# Mutating a nanobody against SH3 domain-binding glutamic acid-rich-like protein 2

The target is bovine SH3 domain-binding glutamic acid-rich-like protein 2.

Target sequence: MVIRVFLASSSGFVAIKKKQQDVVRFLEANKIEFEEVDITMSEEQRQWMYKNIPPEKKPAQGNPLPPQIFNDDQYCGDYDSFFESKESNTVFSFLGLKSQLASKAES

Starting nanobody sequence: DVQLVESGGGLVQPGGSLRLSCAASGFTFSSYDLGWFRQAPGKEREFIGAILGGSGLIFYAVSVKGRFTISRDNSKNTLYLQMNSLRPEDTAVYYCAATEPPKDIGTDVKTYWGQGTLVTVSS

The two are predicted to dock like this:
């Protein structure tokens, strides 16, 4: 099981860039294995992301705001959901890691 | 020199529509990220949406909920914001912005701003 962070690495506006950085830096700081998926480099991956986001979470138009977070094929949420999970100390459950043997990967 | 000049602001009644324009010069228009922001009195500047350079991907803030549409005309170096179903809370100074796309998420880049155009939504 691998966390996947769909992002637009070439986006320059702070409103998008900072949110992507916050997710990536959190995963790095907690030594969570993850993969960056750059939606500006692969239309196939962008379309997969769009199709696999729950319909109620999709934007009325345009593309889903990055970052979008998956555990393998299972949607975890967007930045706002991620932020809320950190504020309520449920971020590992949000990422599905309690069921992913994160404790077994430890010593 | 990078220059961005907004126009098209004005007074409009609730439920109305307005189209803003941003004339750009001093950079390769189609390769830069282009965006719209707004600032209501006493509030911080708020992201509305952007179109990314190169890829052309378009994103919108949730707060506009499909009421606003970003487009561009590369032959005229002009960015547009079509605003529909306007509400009093859309009253703000609207800013056009541009930035060179960064190499990766870790690279900081400069954002260029226009002077803004005032939109007032009031009966």
């Amino acid at each position: 099981m691998v966390i996947r962070v769909f992002l637009a690495s070439s986006s320059g506006f702070v409103a998008i860039k900072k949110k992507q950085q916050d997710v990536v830096r959190f995963l790095e700081a907690n030594k969570i294995e993850f993969e960056e998926v750059d939606i500006t480099m692969s239309e196939e991956q962008r379309q997969w992301m769009y199709k696999n986001i729950p319909p109620e979470k999709k934007p009325a138009q345009g593309n889903p705001l990055p970052p979008q977070i998956f555990n393998d094929d299972q949607y975890c949420g967007d930045y706002d959901s991620f932020f809320e999970s950190k504020e309520s100390n449920t971020v590992f459950s949000f990422l599905g890691l309690k069921s992913q043997l994160a404790s077994k990967a430890e010593s | 020199d990078v220059q961005l000049v907004e126009s098209g602001g004005g007074l409009v009644q609730p439920g109305g529509s307005l189209r803003l324009s941003c004339a750009a010069s001093g950079f390769t228009f189609s390769s830069y990220d282009l965006g719209w922001f707004r600032q209501a009195p006493g509030k911080e500047r708020e992201f509305i949406g952007a179109i990314l350079g190169g890829s052309g991907l378009i994103f919108y803030a949730v707060s506009v909920k499909g009421r606003f549409t970003i487009s561009r005309d590369n032959s005229k170096n002009t960015l547009y914001l079509q605003m529909n179903s306007l509400r009093p809370e859309d009253t703000a100074v609207y800013y056009c912005a541009a930035t060179e796309p960064p190499k990766d998420i870790g690279t900081d880049v400069k954002t260029y701003w226009g002077q803004g155009t005032l939109v007032t939504v009031s009966s």

The site on the target includes a loop from Ser9 to Phe13, the helix that follows it, a patch around Ile39 and a loop from Gln61 to Pro66. Numbering runs sequentially along each chain and follows no antibody scheme.

All structures here are computed rather than measured, so every effect on binding is a prediction. Each mutant is built from and compared with the reference, the best design so far, which is initially the starting nanobody.

## 1. D104G+T107V+V109T

In the binder's CDR3, Asp104 grazes target Ser9 and Lys17, the Thr107 backbone hydrogen-bonds to Lys17, and Val109 rests on target Gly12. Does D104G+T107V+V109T impair binding?

Result: Probably yes, in the prediction, so the reference stays. Val107 keeps the backbone bond and Thr109 adds one to the Gly12 backbone, but binder Pro101 and Pro102 leave target Ser10, and binder Tyr60 loses its bond to target Gln61. These losses may outweigh the gain.

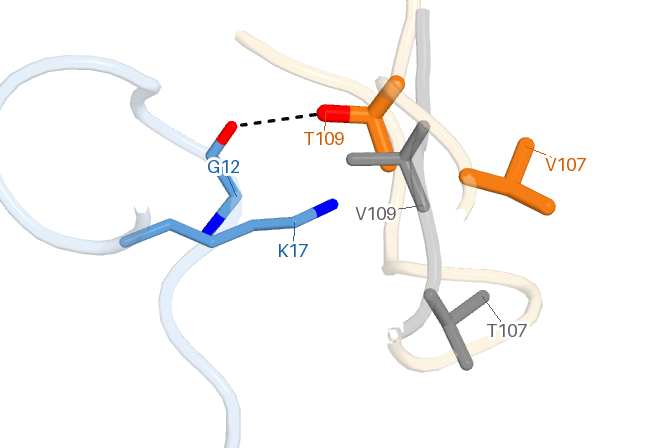
V109T and T107V beside target Gly12 and Lys17, with old side chains gray, new ones orange and target residues blue. Each close-up shows one of several predicted models, with close polar atoms joined by dashes; some don't hold up in repeat predictions, and the text doesn't count them.

## 2. I105D

Ile105 in CDR3 lies against target Leu7, Ser9, Gln21 and Val24, and its backbone bonds to Lys17 and Gln21. Which bin does I105D belong in: stronger binder, weaker binder, or no change?

Result: No appreciable change is predicted, and the reference stays. Asp105 holds no steady contact, while binder Tyr60 gains contacts with target Pro59 and Asn63. Gains on that side of the site may compensate.

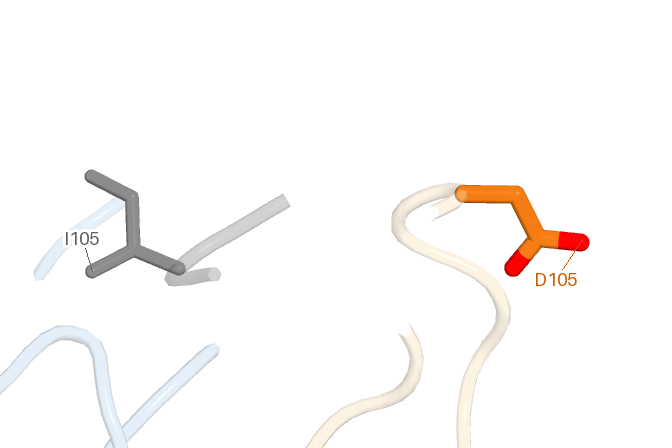
I105D, with the old binder laid onto the new pose and no target residue near enough to draw.

## 3. A97W

Ala97, at the base of CDR3, touches target Phe13. Does A97W raise, lower, or preserve binding?

Result: It lowers predicted binding and is dropped. Trp97 still meets Phe13, but the pose shifts and binder Asp33 and Phe37 no longer pack against it. The bulky indole probably crowds the space this target residue occupies.

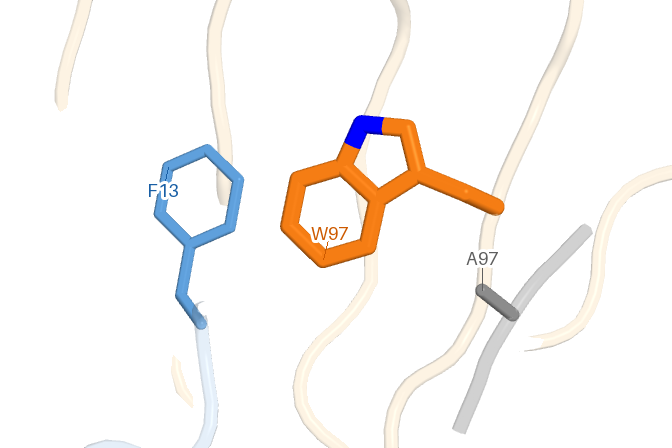
A97W beside target Phe13.

## 4. G35V+L57S+P102N

Gly35 in CDR1 skims target Phe13, Leu57 in CDR2 covers target Ile39, Thr40 and Arg46, and Pro102 in CDR3 lies along target Ser10 to Gly12. Does G35V+L57S+P102N confer improved recognition?

Result: No, predicted recognition worsens greatly, and the set is dropped. The binder cannot be placed reliably, so its contacts are unknown. Crowding near Phe13 and loss of the leucine's nonpolar surface are both plausible causes.

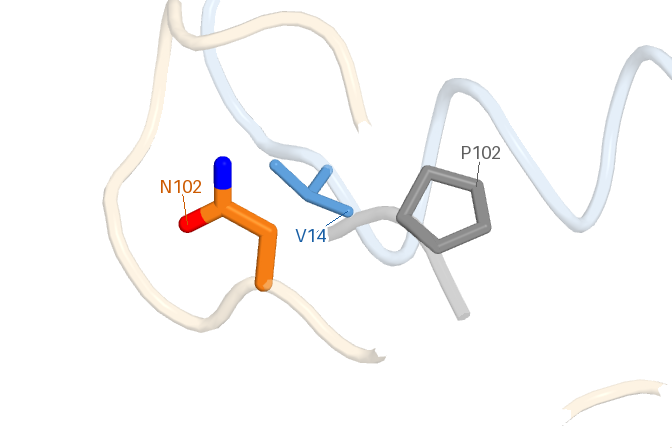
P102N and target Val14, with the old binder laid onto the new pose.

## 5. L34G+P102A+T111V

Leu34 in CDR1 scarcely reaches target Phe13, which Thr111 in CDR3 contacts directly, and binder Pro102 lines target Ser10 to Gly12. How does L34G+P102A+T111V look for binding?

Result: Promising: predicted binding improves, and this becomes the reference. Ala102 forms a backbone-to-backbone hydrogen bond with Ser10, the binder's Asp104 backbone bonds to target Lys17, and Val111 only brushes Phe13. Alanine has the backbone NH that proline lacks, which may help, though its contribution is not isolated.

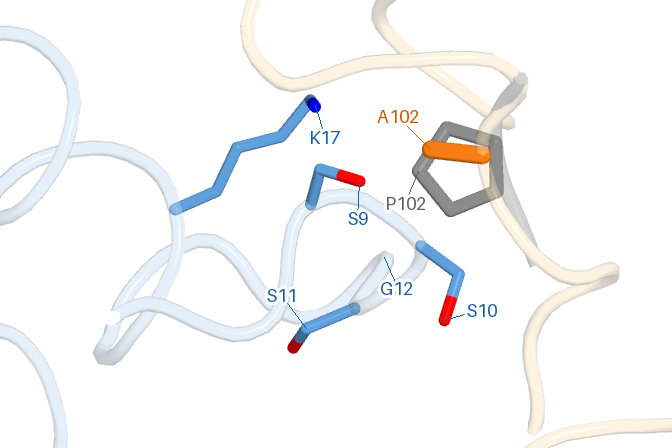
P102A among target Ser9, Ser10, Ser11, Gly12 and Lys17.

## 6. G35F+L57N+A102M+T107W

Binder Gly35 borders target Phe13 and binder Leu57 covers the target's Ile39 patch, while the backbones of binder Ala102 and Thr107 bond to target Ser10 and Lys17, respectively. Is binding diminished in the G35F+L57N+A102M+T107W variant?

Result: Yes, it is predicted to be sharply diminished, and the reference stays. No dependable pose emerges. As in mutant 4, position 35 grows and position 57 turns polar, so both are suspects.

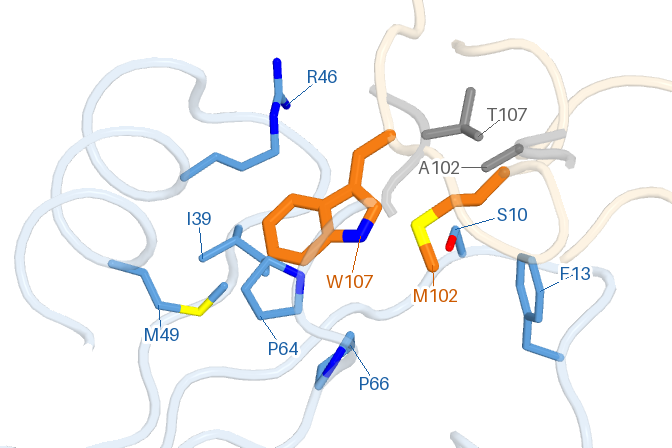
A102M and T107W, with the old binder laid onto the new pose, near target residues including Ser10, Phe13, Ile39 and Pro64.

## 7. I105M+T107W+V111T

Binder Ile105 touches target Leu7, Ser9 and Val24, and its backbone, like that of Thr107, bonds to target Lys17. Binder Val111 brushes target Phe13. Does I105M+T107W+V111T impair binding?

Result: Yes, modelled binding is impaired, and the set is dropped. Neither Met105 nor Trp107 keeps a steady contact, and Thr111 only grazes Phe13. This stretch of CDR3 appears to let go of the target helix.

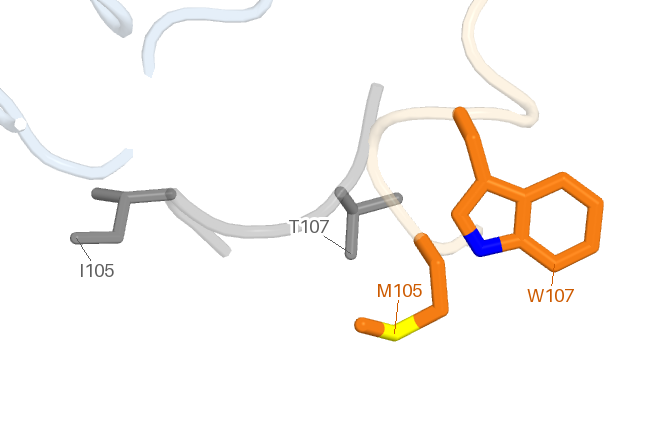
I105M and T107W, with the old binder laid onto the new pose and no target residue within drawing distance.

## 8. V111L

Binder Val111 makes only glancing contact with target Phe13. Does V111L sort as a stronger binder, a weaker binder, or no change?

Result: A weaker binder, as computed, so it is not kept. Leu111 does settle against Phe13, but binder Leu52, Leu57 and Phe59 lose target Ser11, Ile39 and Pro64, respectively. The longer side chain may gain its contact at the expense of CDR2's fit.

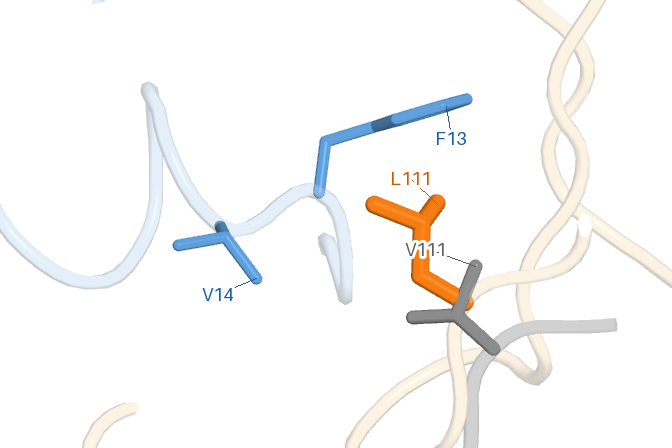
V111L beside target Phe13 and Val14.

## 9. A97V

Consider A97V, which branches the small binder side chain lying against target Phe13. Does it raise, lower, or preserve binding?

Result: It lowers predicted binding, and alanine stays. Val97 still touches Phe13, but binder Leu52 and Val109 lose target Ser11 and Gly12. Together with the tryptophan result, this suggests little room beyond a methyl group.

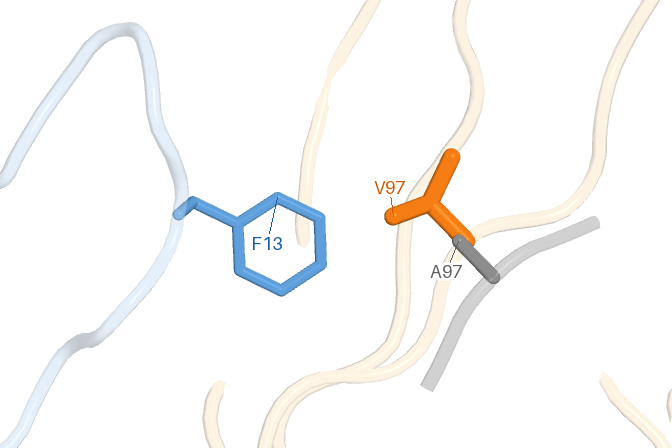
A97V beside target Phe13.

## 10. T107V

Binder Thr107 bonds to target Lys17 through its backbone, and valine would replace its hydroxyl with a methyl. Does T107V confer improved recognition?

Result: No, predicted recognition is far worse, and threonine stays. The backbone bond survives, while binder Phe59 and Ala102 lose packing against target Pro64 and Ser10. These modest changes do not explain so large a drop.

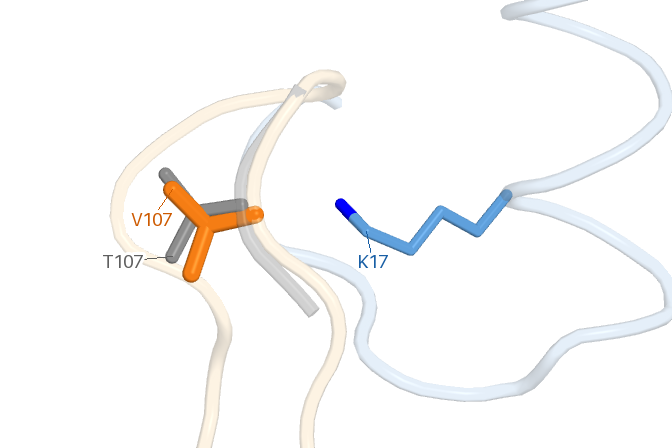
T107V beside target Lys17.

## 11. V111T

Binder Val111 sits at the edge of target Phe13, where the starting design has threonine. How does the reversion V111T look for binding?

Result: Mildly promising: predicted binding improves slightly, making this the reference. Thr111 rests against Phe13, binder Phe47 gains target Leu65, and binder Ala102 gains target Lys17. The benefit in mutant 5 therefore probably comes from L34G, P102A or both.

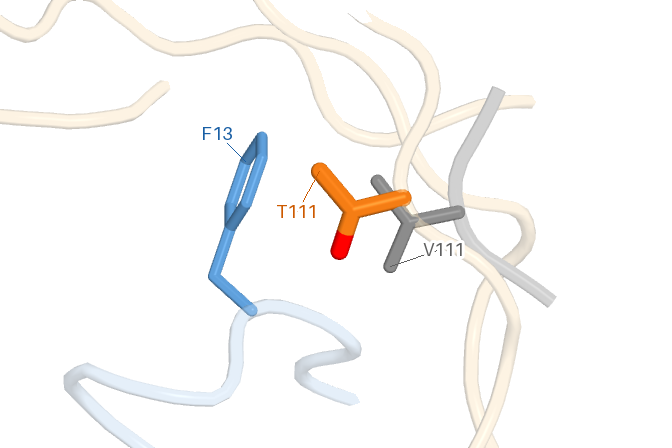
V111T beside target Phe13.

## 12. G106Y

Gly106 in CDR3 lightly touches Lys17 and Gln21 on the target helix. Is binding diminished in the G106Y variant?

Result: Yes, predicted binding is diminished, and the reference stays. Tyr106 skims the helix as far as target Arg25 and Glu28 without settling, while binder Leu57 and Phe59 lose target Ile39 and Leu65. In these surroundings, the ring seems to offer too little to offset those losses.

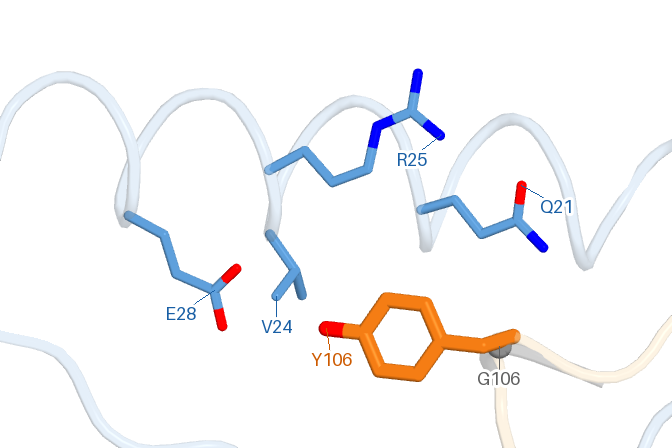
G106Y with target Gln21, Val24, Arg25 and Glu28.

## 13. I105L

Binder Ile105 contacts target Leu7, Ser9 and Val24, with backbone bonds to Lys17 and Gln21. Does I105L impair binding?

Result: No; predicted binding is left about intact, and the reference stays. Leu105 keeps both bonds and trades Leu7 for packing against target Gln20 and Gln21. The two isomers seem to suit this surface similarly.

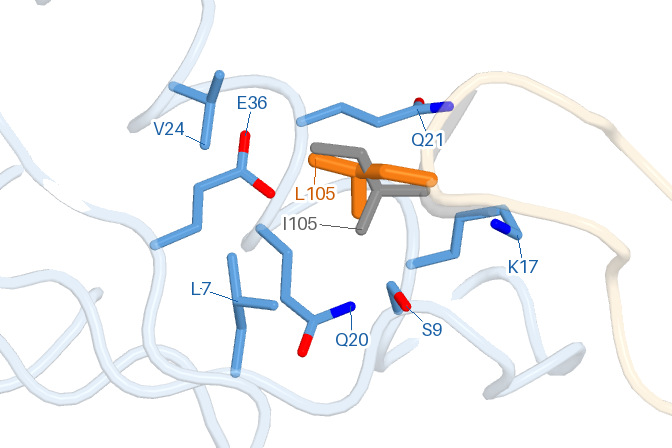
I105L among target residues including Leu7, Ser9, Gln20, Gln21 and Val24.

## 14. D33Y+G35L+V109H

Asp33 in CDR1 hydrogen-bonds to the target's Gly12 backbone and touches Phe13. Binder Gly35 borders that same ring, and binder Val109 rests on Gly12. Which bin fits D33Y+G35L+V109H: stronger binder, weaker binder, or no change?

Result: A much weaker binder is predicted, with no trustworthy pose, and the set is dropped. All three mutations add bulk around Gly12 and Phe13, plausibly shutting out the target loop.

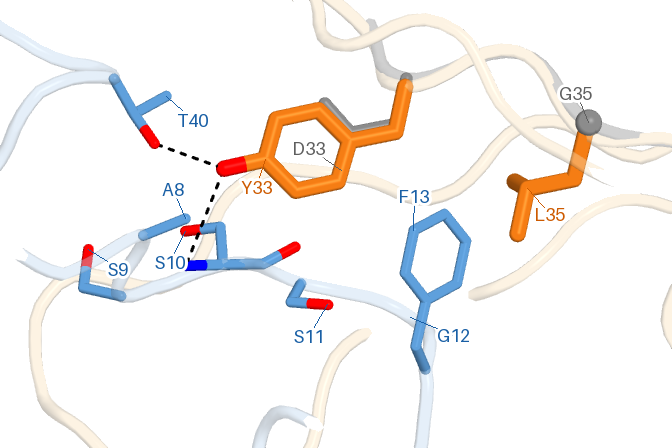
D33Y and G35L, with the old binder laid onto the new pose, near target Ala8 to Phe13 and Thr40.

## 15. G34L+E100P+G106Y+V109S

Binder Gly34, Glu100 and Gly106 graze the target's Phe13, Gly12 and helix, respectively, and binder Val109 lies on Gly12. Does G34L+E100P+G106Y+V109S raise, lower, or preserve binding?

Result: It roughly preserves predicted binding, so the reference stays. Tyr106 now lies against target Arg25 and hydrogen-bonds to Glu28, Ser109 keeps the Gly12 contact, and Leu34 and Pro100 remain marginal. Comparison with mutant 12 suggests that the tyrosine's fit depends on the residues around it.

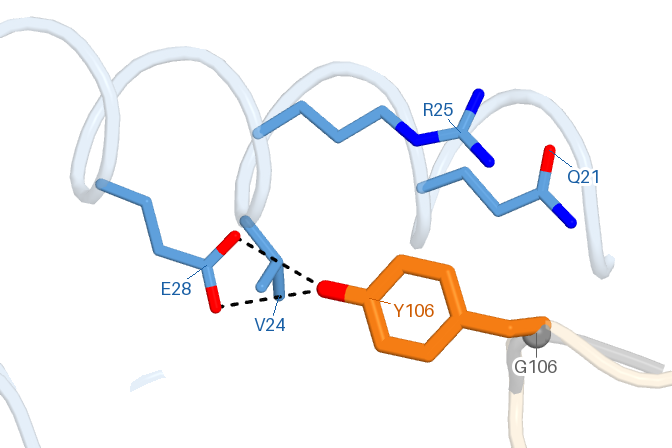
G106Y with target Gln21, Val24, Arg25 and Glu28.

## 16. D104G+I105L+G106Y+K110E

In CDR3, the Asp104 backbone bonds to target Lys17, Ile105 touches target Leu7, Ser9 and Val24, Gly106 skims the helix, and Lys110 has no lasting contact. Does D104G+I105L+G106Y+K110E confer improved recognition?

Result: Yes, predicted recognition improves, and this becomes the reference. Leu105 covers target Gln20, Gln21 and Val24, and Tyr106 lies on Gln21 and Arg25. Gly104 keeps its Lys17 bond, binder Thr107 loses its own, and Glu110 makes no steady contact. Glycine's flexibility may help seat the leucine and tyrosine, neither of which helps alone, but the credit belongs to the set.

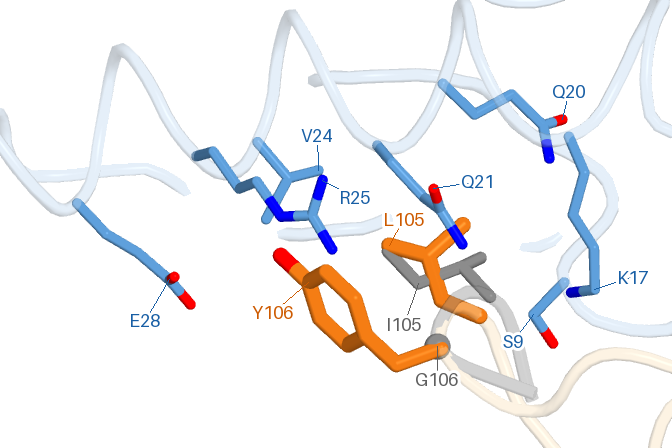
I105L and G106Y with target residues including Lys17, Gln20, Gln21, Val24 and Arg25.

## 17. T107G

Binder Thr107 now only brushes target Lys17. How does T107G look for binding?

Result: Unremarkable, with predicted binding about unchanged and the reference retained. Gly107 regains the backbone bond to Lys17, while binder Thr69 loses its bond to target Gln61. The threonine side chain seems dispensable in this loop, so a missing hydroxyl alone may not explain mutant 10.

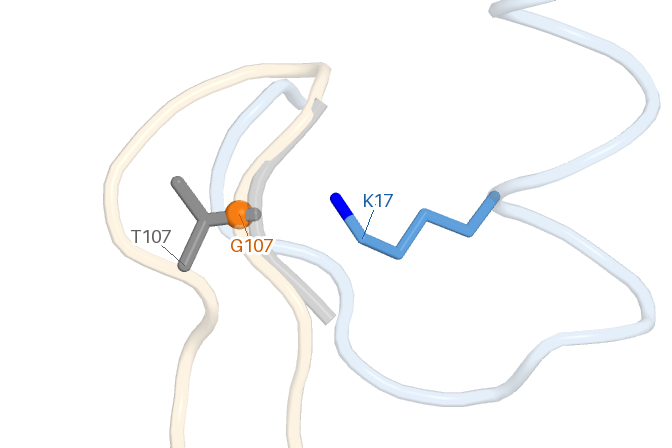
T107G beside target Lys17.

## 18. E100P+Y106H+T111V

In the binder, Glu100 grazes target Gly12, Tyr106 lies on target Gln21 and Arg25, and Thr111 meets target Phe13. Is binding diminished in the E100P+Y106H+T111V variant?

Result: Yes, computed binding is diminished, and the set is dropped. Pro100 has no steady contact and His106 merely skims the helix, though Val111 keeps Phe13. The smaller ring may cover the helix less well, but the other mutations could contribute.

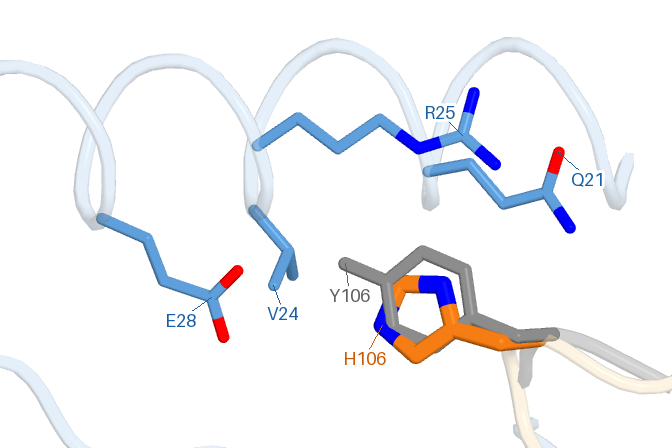
Y106H with target Gln21, Val24, Arg25 and Glu28.

## 19. G34L+T107G+V109G

Binder Gly34 and Thr107 lightly touch target Phe13 and Lys17, respectively, and binder Val109 rests on target Gly12. Does G34L+T107G+V109G impair binding?

Result: Yes, predicted binding is impaired, and the reference stays. Leu34 and Gly107 make only faint contact, and Gly109 loses Gly12. Since T107G alone is about neutral, suspicion falls on the other two mutations or on the combination.

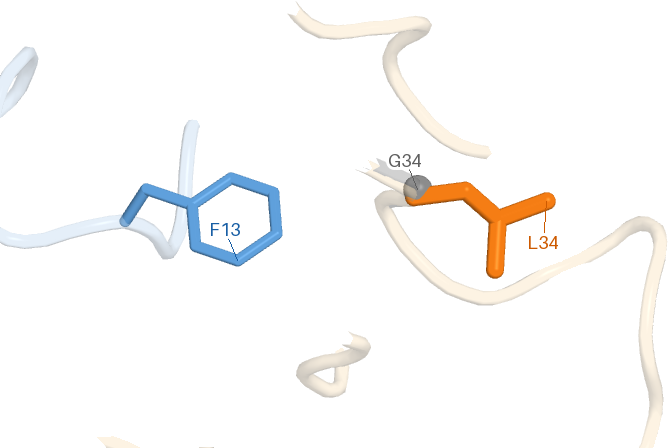
G34L beside target Phe13.

## The final design and what the target wants

The best design is mutant 16, which carries L34G+P102A+D104G+I105L+G106Y+K110E relative to the start. It is predicted to bind far better than the starting nanobody, and its interface is modelled with confidence.

Final sequence: DVQLVESGGGLVQPGGSLRLSCAASGFTFSSYDGGWFRQAPGKEREFIGAILGGSGLIFYAVSVKGRFTISRDNSKNTLYLQMNSLRPEDTAVYYCAATEPAKGLYTDVETYWGQGTLVTVSS

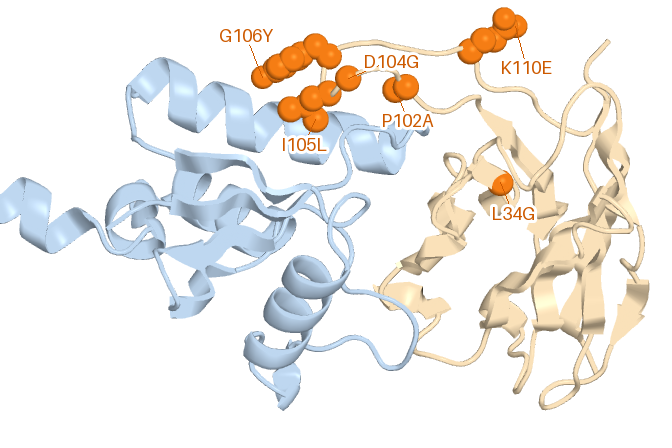
The whole final complex, with the target pale blue, the binder pale orange and side chains that differ from the start as orange spheres.

The predictions favor an uncrowded pocket for target Phe13, lined by binder Asp33, Phe37, Ala50, Ala97, Thr99 and Thr111. Alanine fares best of the residues tried at 97, and threonine narrowly does at 111. Along the same target loop, they favor designs with binder Ala102 bonding to Ser10 and a side chain at binder position 109 covering Gly12.

On the target helix, the favored design offers backbone bonds from binder Gly104 and Leu105, an aliphatic side chain at 105 and a tyrosine at 106. This arrangement helps as part of a combination: the tyrosine alone lowers predicted binding, and position 105 tolerates even aspartate in the starting design. Elsewhere, it retains the hydrophobic binder residues Phe47, Leu57 and Phe59 over target Ile16, Ile39 and Pro64 to Pro66, along with hydrogen bonds to target Gln61 and Asn63.

The predictions disfavor extra bulk at binder positions 97 and 111, and valine at 107. They also disfavor every mutant with a larger residue at 35, a polar one at 57 or tryptophan at 107, although those changes appear only in combinations. A new local contact is best judged together with whatever it displaces across the rest of the interface.